Engineer: The binder covers a patch of the DUF2218 domain-containing protein from Sedimenticola thiotaurini where nonpolar loop residues lie among polar and charged side chains.

The target is: MMTVTHIATGTGDIYLKKLCHYFARQVPATYSGTKARIEFPFAPCYIDIDQRQMKISIETDNQDALTEAENRLTEQLARLTQQDASTIRWVRSEPL

The starting minibinder, of 89 residues, is: SPKLRMSENMSLDEMRETLEYIRNNPEIDKEELRKAFRHYRKVVEKFPDSELIAFAFKLLEKNVDNLKEADKLLERAIRWLEKAKKFNQ

In silico complex, binder last:
Amino acid sequence: MMTVTHIATGTGDIYLKKLCHYFARQVPATYSGTKARIEFPFAPCYIDIDQRQMKISIETDNQDALTEAENRLTEQLARLTQQDASTIRWVRSEPL
Amino acid sequence: SPKLRMSENMSLDEMRETLEYIRNNPEIDKEELRKAFRHYRKVVEKFPDSELIAFAFKLLEKNVDNLKEADKLLERAIRWLEKAKKFNQ
């Protein structure tokens, strides 16, 4: 299973770095250029940015792990962007 | 059937070794596994910044009947424990 959110922003580079620094206190979290990886112990998380948006994807076979990762990222995204958590939407899909 | 280590003062290295043992021994009693994962969650909760690994142990406890499907979760928990020296000095 995979879940994805897209955040419309011109400052995705700042958010990418802040997310990585926040989670690096607990888990491996690294970034290079426009890409980042956060290694939650229950699911890997990938961040890709461009000039107009930040894409965050999470991949795991466990639905509770997907939900927890979505909730943890939504909480931090809402704090970073000063948006209501309800404006952050996740779309789940099965990989191939 | 061997009993899993669950001492109150269990070190993170002992926990990692026990998780590796669990990973290689799929026939361990399910109730013993539940008790162990619940205990490991309590041990890691003593450390700051442990919410993510504590949740992983909660998932392991919930998934003892499908531990083969939870193997990646076990692997990631073991990796966390290997690196925890930096966080748990």

How do they meet?

Analyst: Mainly through binder helices 3 and 4. Binder L52, I53, F55, A56, L73 and R76 gather around target P41 and F42, while binder K62 pairs with target D64. The structures, and whether a swap strengthens, weakens or preserves binding, are computed rather than measured.

Engineer: Call the best design so far the baseline. Will the target be bound less tightly after binder swaps L52D and A77F?

Analyst: No, more tightly, by prediction, and both are kept. In helix 3, D52 retains much of leucine's packing and adds a salt bridge to target R72, despite the nearby negative charge of target E68. In helix 4, F77 reaches target P41, which alanine does not. Either the charge pair or the added nonpolar contact could account for the gain.

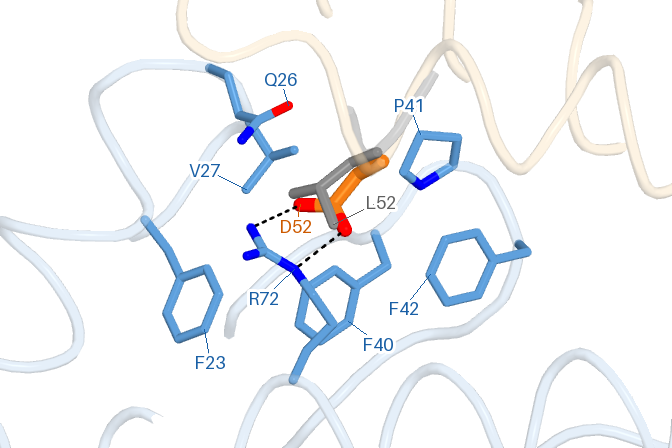
L52D, with the old side chain gray, the new one orange, and target residues including Q26, P41, F42 and R72 blue. Each close-up shows one of several predicted models, with close polar atoms joined by dashes; the discussion ignores those that don't recur across predictions.

Engineer: Is complex formation favoured or disfavoured by L59Y, K62R and E69L?

Analyst: Strongly disfavoured in the prediction. In the baseline, L59 and E69 meet target N62, and K62 pairs with target D64. The variant cannot be placed reliably, so crowding by tyrosine or a lost hydrogen bond are only guesses.

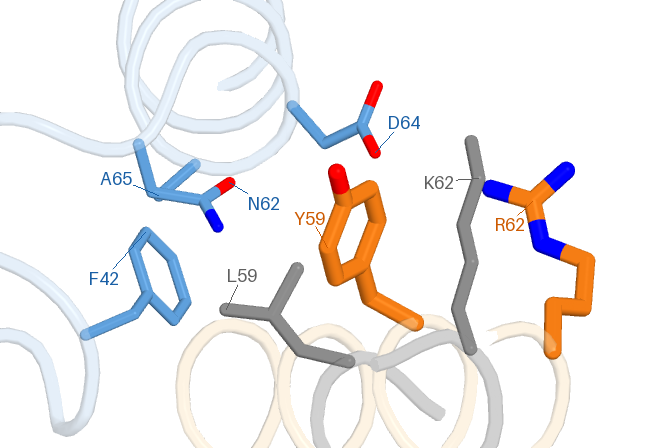
L59Y and K62R laid onto the baseline pose, beside target F42, N62, D64 and A65.

Engineer: Does binding rise after S50W and N63L?

Analyst: No, predicted binding falls sharply. In helix 3, S50 grazes target Q26, whereas tryptophan finds no lasting partner. Position 63 moves from brushing target N62 to resting on target D64, and binder K62 loses its packing there. The larger nonpolar side chains may suit these polar edges poorly.

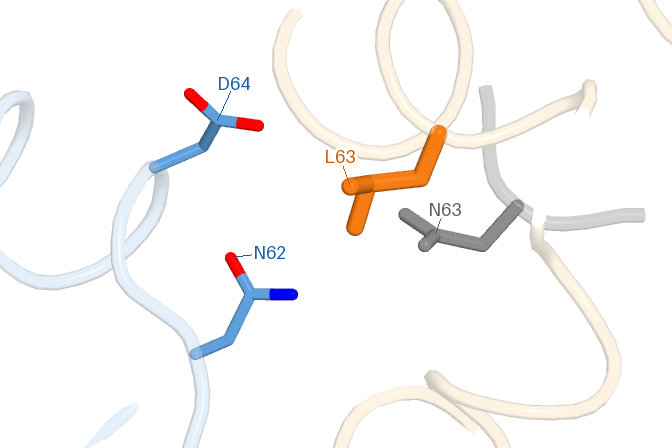
N63L beside target N62 and D64.

Engineer: Rank E69H, K72R and F77V against the baseline: which binds more strongly?

Analyst: The baseline, by a wide predicted margin. Helix 4 loses E69's hydrogen bond to target N62, K72's salt bridge to target D61 and F77's contact with target P41. No replacement holds a steady contact, even though arginine keeps the charge. Valine may simply be too short.

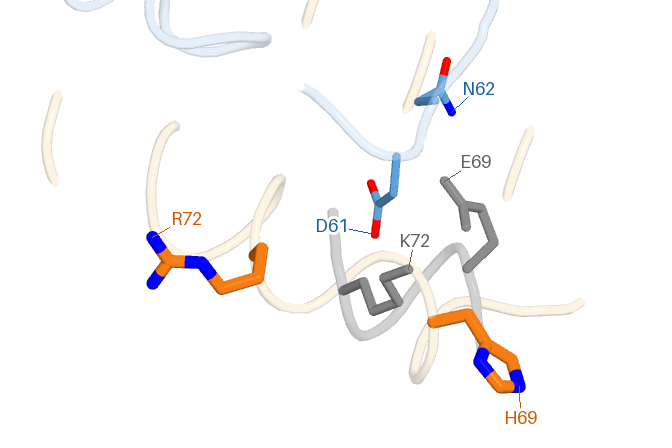
K72R and E69H beside target D61 and N62.

Engineer: Will the target be bound less tightly after E82K?

Analyst: No, the model has it bound more tightly, and K82 joins the baseline. Neither side chain at this helix 4 position steadily touches the target, so contacts do not explain the gain. A longer-range effect of reversing the charge is possible.

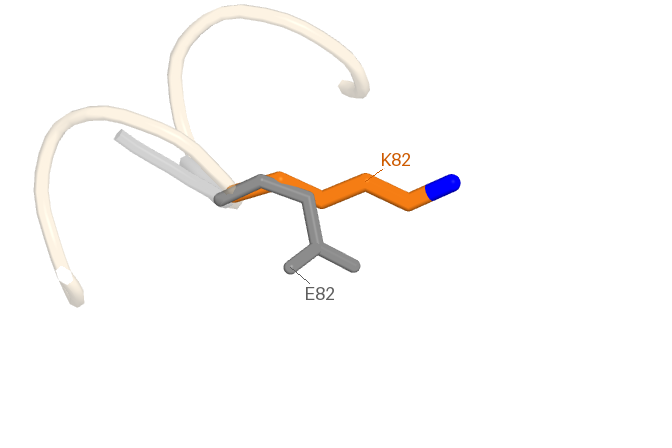
E82K, with no target residue close enough to draw.

Engineer: Do F37L, D49G and R76F favour or disfavour the complex?

Analyst: They are predicted to disfavour it heavily, leaving no dependable arrangement. In the baseline, loop residue D49 lies against target R25 and Q26, R76 lies against target F42, and F37 in helix 2 has no steady target partner. Glycine might loosen the loop, or leucine unsettle the fold, but the effects cannot be separated.

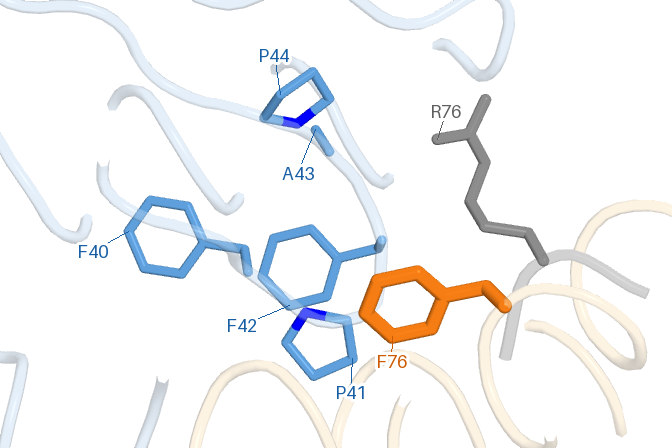
R76F laid onto the baseline pose, near target F40, P41 and F42.

Engineer: Determine whether binding rises after E51K and D71R.

Analyst: Yes, it is predicted to rise, and both carry forward. In helix 3, E51 hydrogen-bonds to target Q26 and forms a salt bridge with target R72. Lysine gives these up and rests against that arginine despite their like charges. Position 71 has no steady target contact either way. Binder R76 gains contact with target P41, but the contacts explain this result poorly.

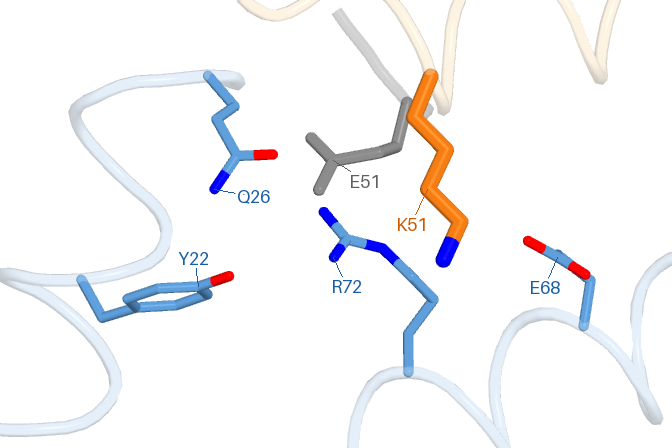
E51K beside target Y22, Q26, E68 and R72.

Engineer: Which binds more strongly, F55E or the baseline?

Analyst: The baseline is expected to be far stronger. In helix 3, F55 spreads across target F42, D64 and E68. Glutamate keeps only the last contact, putting two negative charges together. Lost aromatic packing and repulsion probably both hurt.

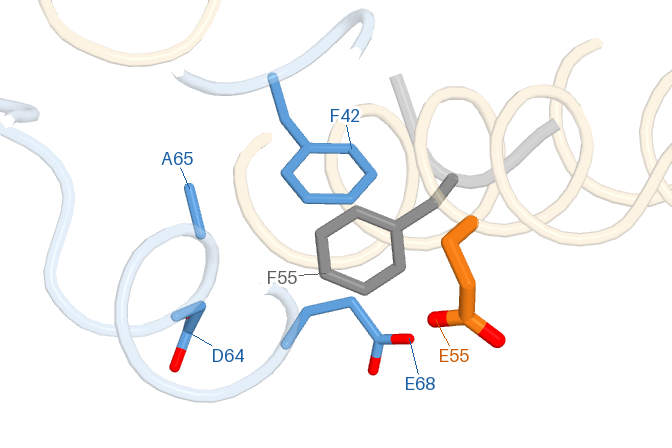
F55E among target F42, D64, A65 and E68.

Engineer: Will the target be held less tightly after K62R, W80F and K83M?

Analyst: Yes, much less tightly, as modelled. R62 preserves the salt bridge to target D64, and M83 gains packing against target P28 and E39. F80 keeps most of tryptophan's nonpolar contacts but lacks the ring NH that bonds to the backbone of target E39. That loss is a plausible cause, though it is not isolated.

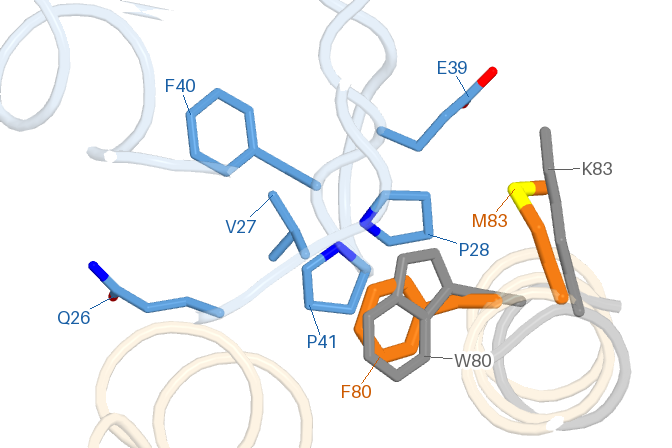
W80F and K83M near target V27, P28, E39, F40 and P41.

Engineer: Is complex formation favoured or disfavoured by F55L, L59Y and W80E?

Analyst: Greatly disfavoured, the prediction says, with no trustworthy placement. Baseline F55 and L59 both cover target F42, while W80 lies against target V27, P28 and P41. Shrinking one side chain, enlarging another and charging the third may spoil that nonpolar fit.

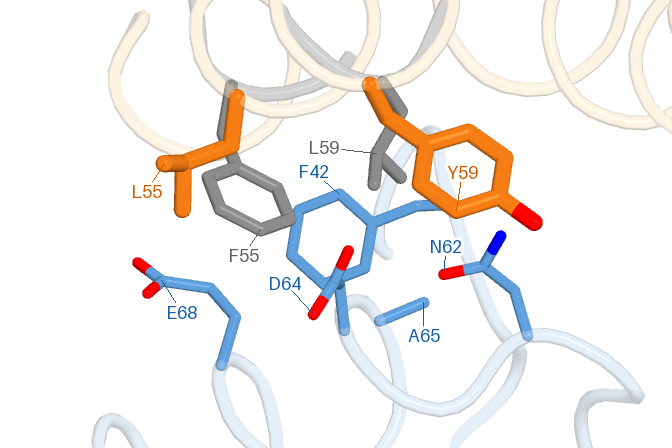
L59Y and F55L laid onto the baseline pose, near target F42, D64, A65 and E68.

Engineer: Does binding rise with L59Y and E69D?

Analyst: No, computed binding falls steeply, and the binder's position is again uncertain. Tyrosine may be too bulky where leucine meets target F42 and A65, while the shorter aspartate may miss glutamate's hydrogen bond to target N62.

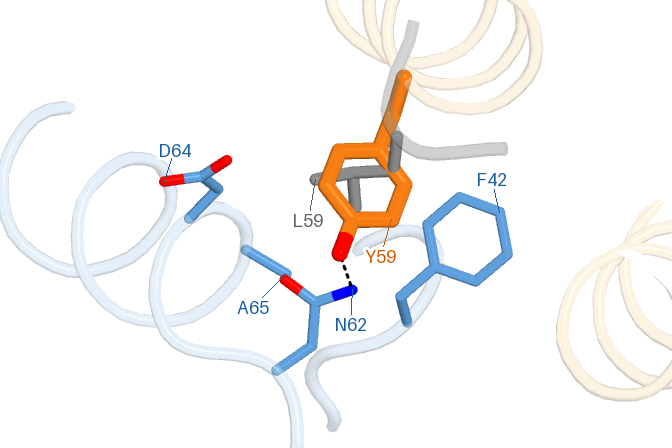
L59Y beside target F42, N62, D64 and A65.

Engineer: How does a variant with F55S, L59A and K72Q rank against the baseline?

Analyst: The baseline is predicted to bind far more strongly. S55 loses the ring's contacts with target F42 and D64, and A59 still touches target F42 but no longer target A65. Neutral Q72 only skims target D61, where lysine makes a salt bridge. Helix 3 probably becomes too lean to fill this surface.

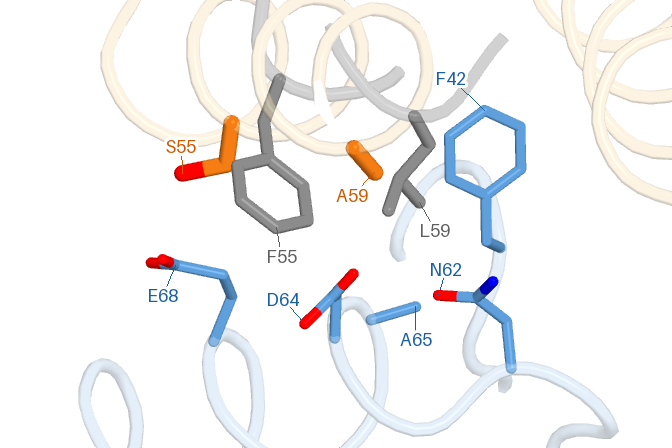
F55S and L59A near target F42, D64, A65 and E68.

Engineer: Will the target be bound less tightly after I53Y?

Analyst: Yes, less tightly in the model. Isoleucine just brushes target P41, and tyrosine just brushes target Q26. Binder D52 and F55 lose contact with target F42 while binder A56 and L73 gain it, suggesting that the larger ring shifts how helix 3 sits.

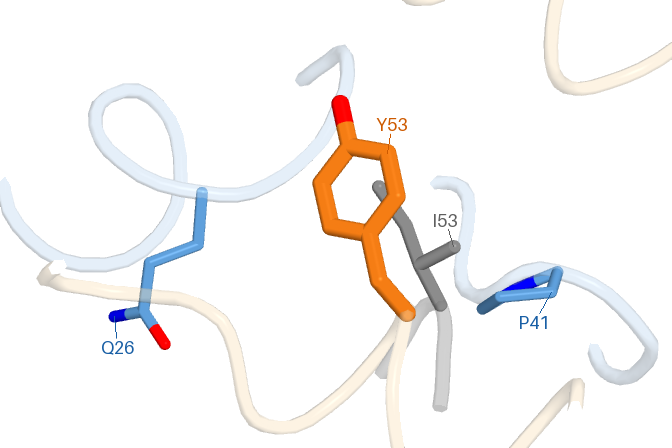
I53Y beside target Q26 and P41.

Engineer: Do E69D, K72N and F77L favour or disfavour the complex?

Analyst: Neither; predicted formation is about the same, so the baseline stays. D69 drops the hydrogen bond to target N62, N72 trades the salt bridge with target D61 for a hydrogen bond, and L77 touches target P41 only lightly. Binder A56 and L73 pick up contacts, which may compensate.

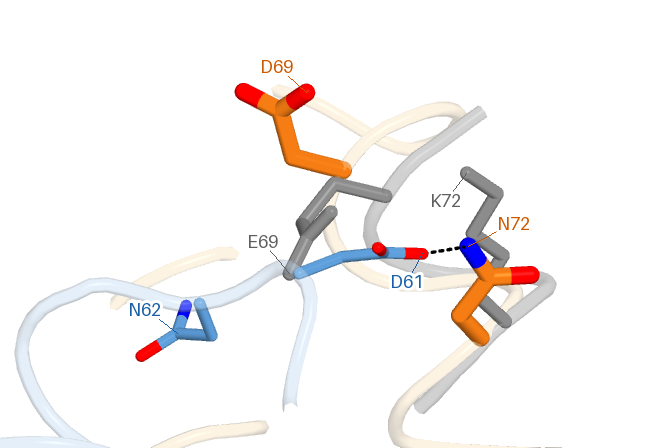
K72N and E69D beside target D61 and N62.

Engineer: Determine whether binding rises after I53L and F77D.

Analyst: No, it is predicted to fall a long way. Position 53 grazes target P41 with either side chain, while position 77 goes from resting on that proline to hardly reaching it. Placing a charge in nonpolar surroundings is the likelier cost, though leucine may contribute.

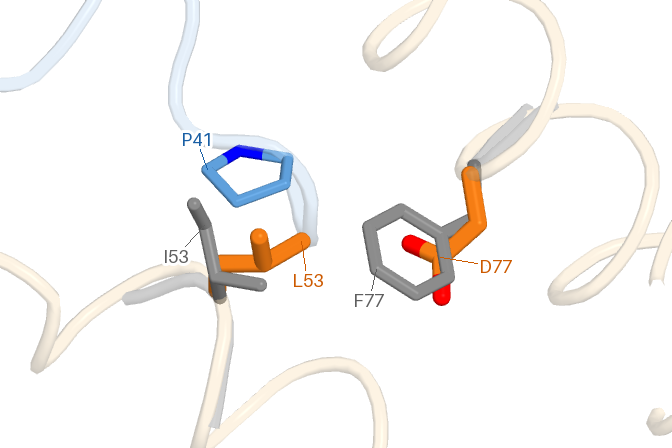
F77D and I53L beside target P41.

Engineer: Rank L59Q against the baseline: which is stronger?

Analyst: The baseline, by a large computed margin. Glutamine makes a hydrogen bond to target N62 but gives up leucine's packing against target F42 and A65. A polar bond that competes with water apparently cannot replace that nonpolar cover.

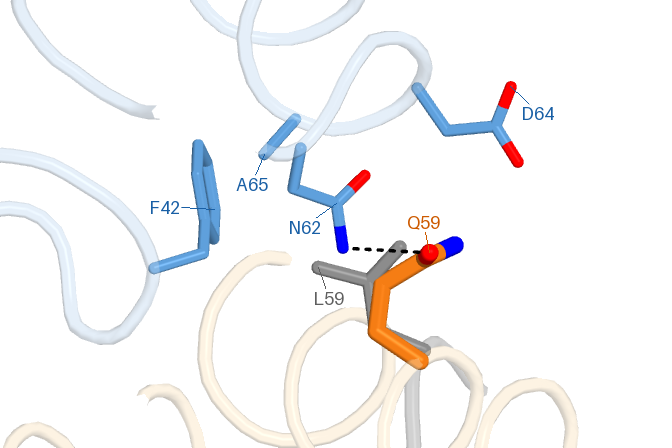
L59Q among target F42, N62, D64 and A65.

Engineer: Will the target be bound less tightly after A56V and F77Y?

Analyst: Yes, far less tightly, by prediction. Valine presses on target P41 and F42, which alanine only skims, and tyrosine keeps phenylalanine's contact with target P41. However, binder L59 loses target F42 and binder R76 loses target P41. The added bulk may prop the surfaces apart, or the hydroxyl may lack a partner.

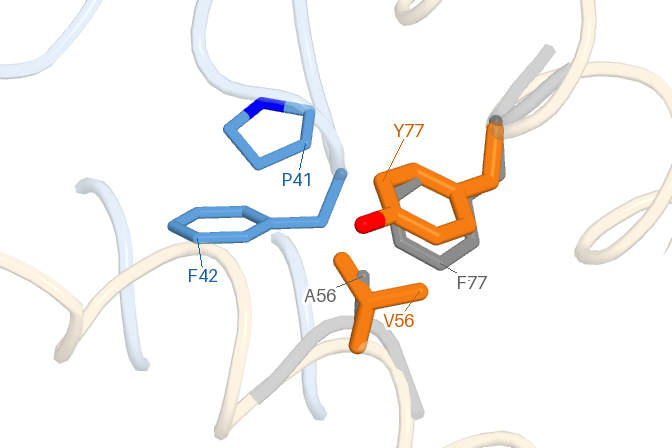
A56V and F77Y beside target P41 and F42.

Engineer: Is complex formation favoured or disfavoured by R16M, K51E and E69K?

Analyst: Favoured in the prediction, and all three are kept. Restoring E51 recovers hydrogen bonds to target Q26 and removes a positive charge beside target R72. K69 gives up the hydrogen bond to target N62, and position 16 in helix 1 has no steady target contact before or after. Since swaps in both directions at position 51 accompany gains, glutamate alone cannot take the credit.

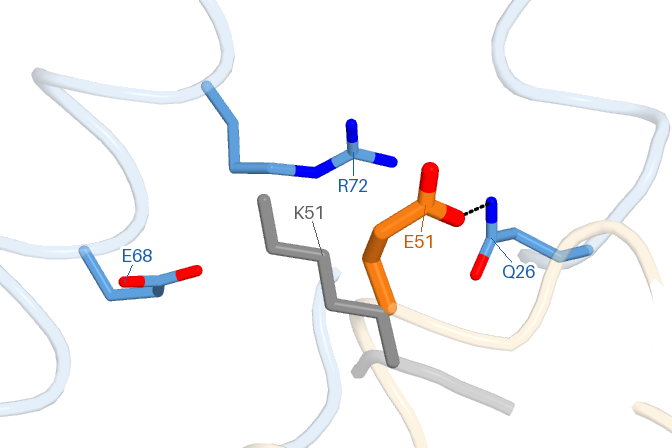
K51E beside target Q26, E68 and R72.

Engineer: Which design is best overall?

Analyst: That variant, which is predicted to bind far better than the start. It carries R16M, L52D, E69K, D71R, A77F and E82K.

Its sequence is: SPKLRMSENMSLDEMMETLEYIRNNPEIDKEELRKAFRHYRKVVEKFPDSEDIAFAFKLLEKNVDNLKKARKLLERFIRWLKKAKKFNQ

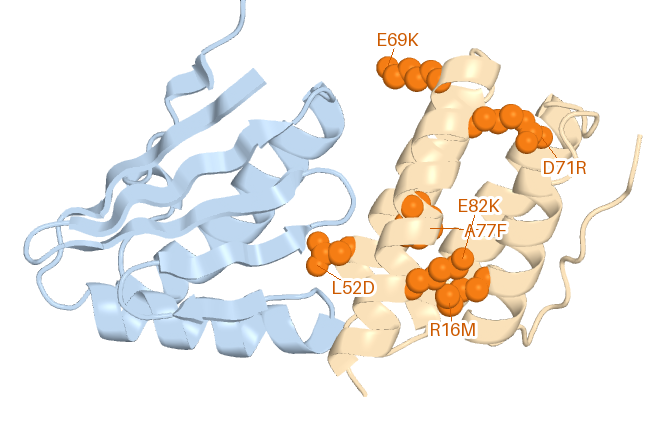
The final complex, with the target pale blue, the binder pale orange and side chains that differ from the start as orange spheres.

Engineer: What does this target want from a binder?

Analyst: The predictions favour a closely fitted nonpolar centre over target V27, P28, P41 and F42. Single swaps support phenylalanine at binder position 55 and leucine at 59. Combined swaps suggest tryptophan at 80, with its bond to the backbone of target E39, a small residue at 56, and phenylalanine or perhaps leucine at 77.

Around that centre, the favoured design pairs binder D49, D52, K62, R76 and K83 with target R25, R72, D64, D61 and E39, respectively. Binder positions 51 and 69 can accept either charge, and lysine is preferred to glutamate at 82 without any steady contact.

The predictions argue against making binder 55 or 59 small or polar, and against tyrosine at 53. With less certainty, because other swaps come alongside, they also disfavour tyrosine at 59, extra bulk at 56, and a charge or hydroxyl at 77.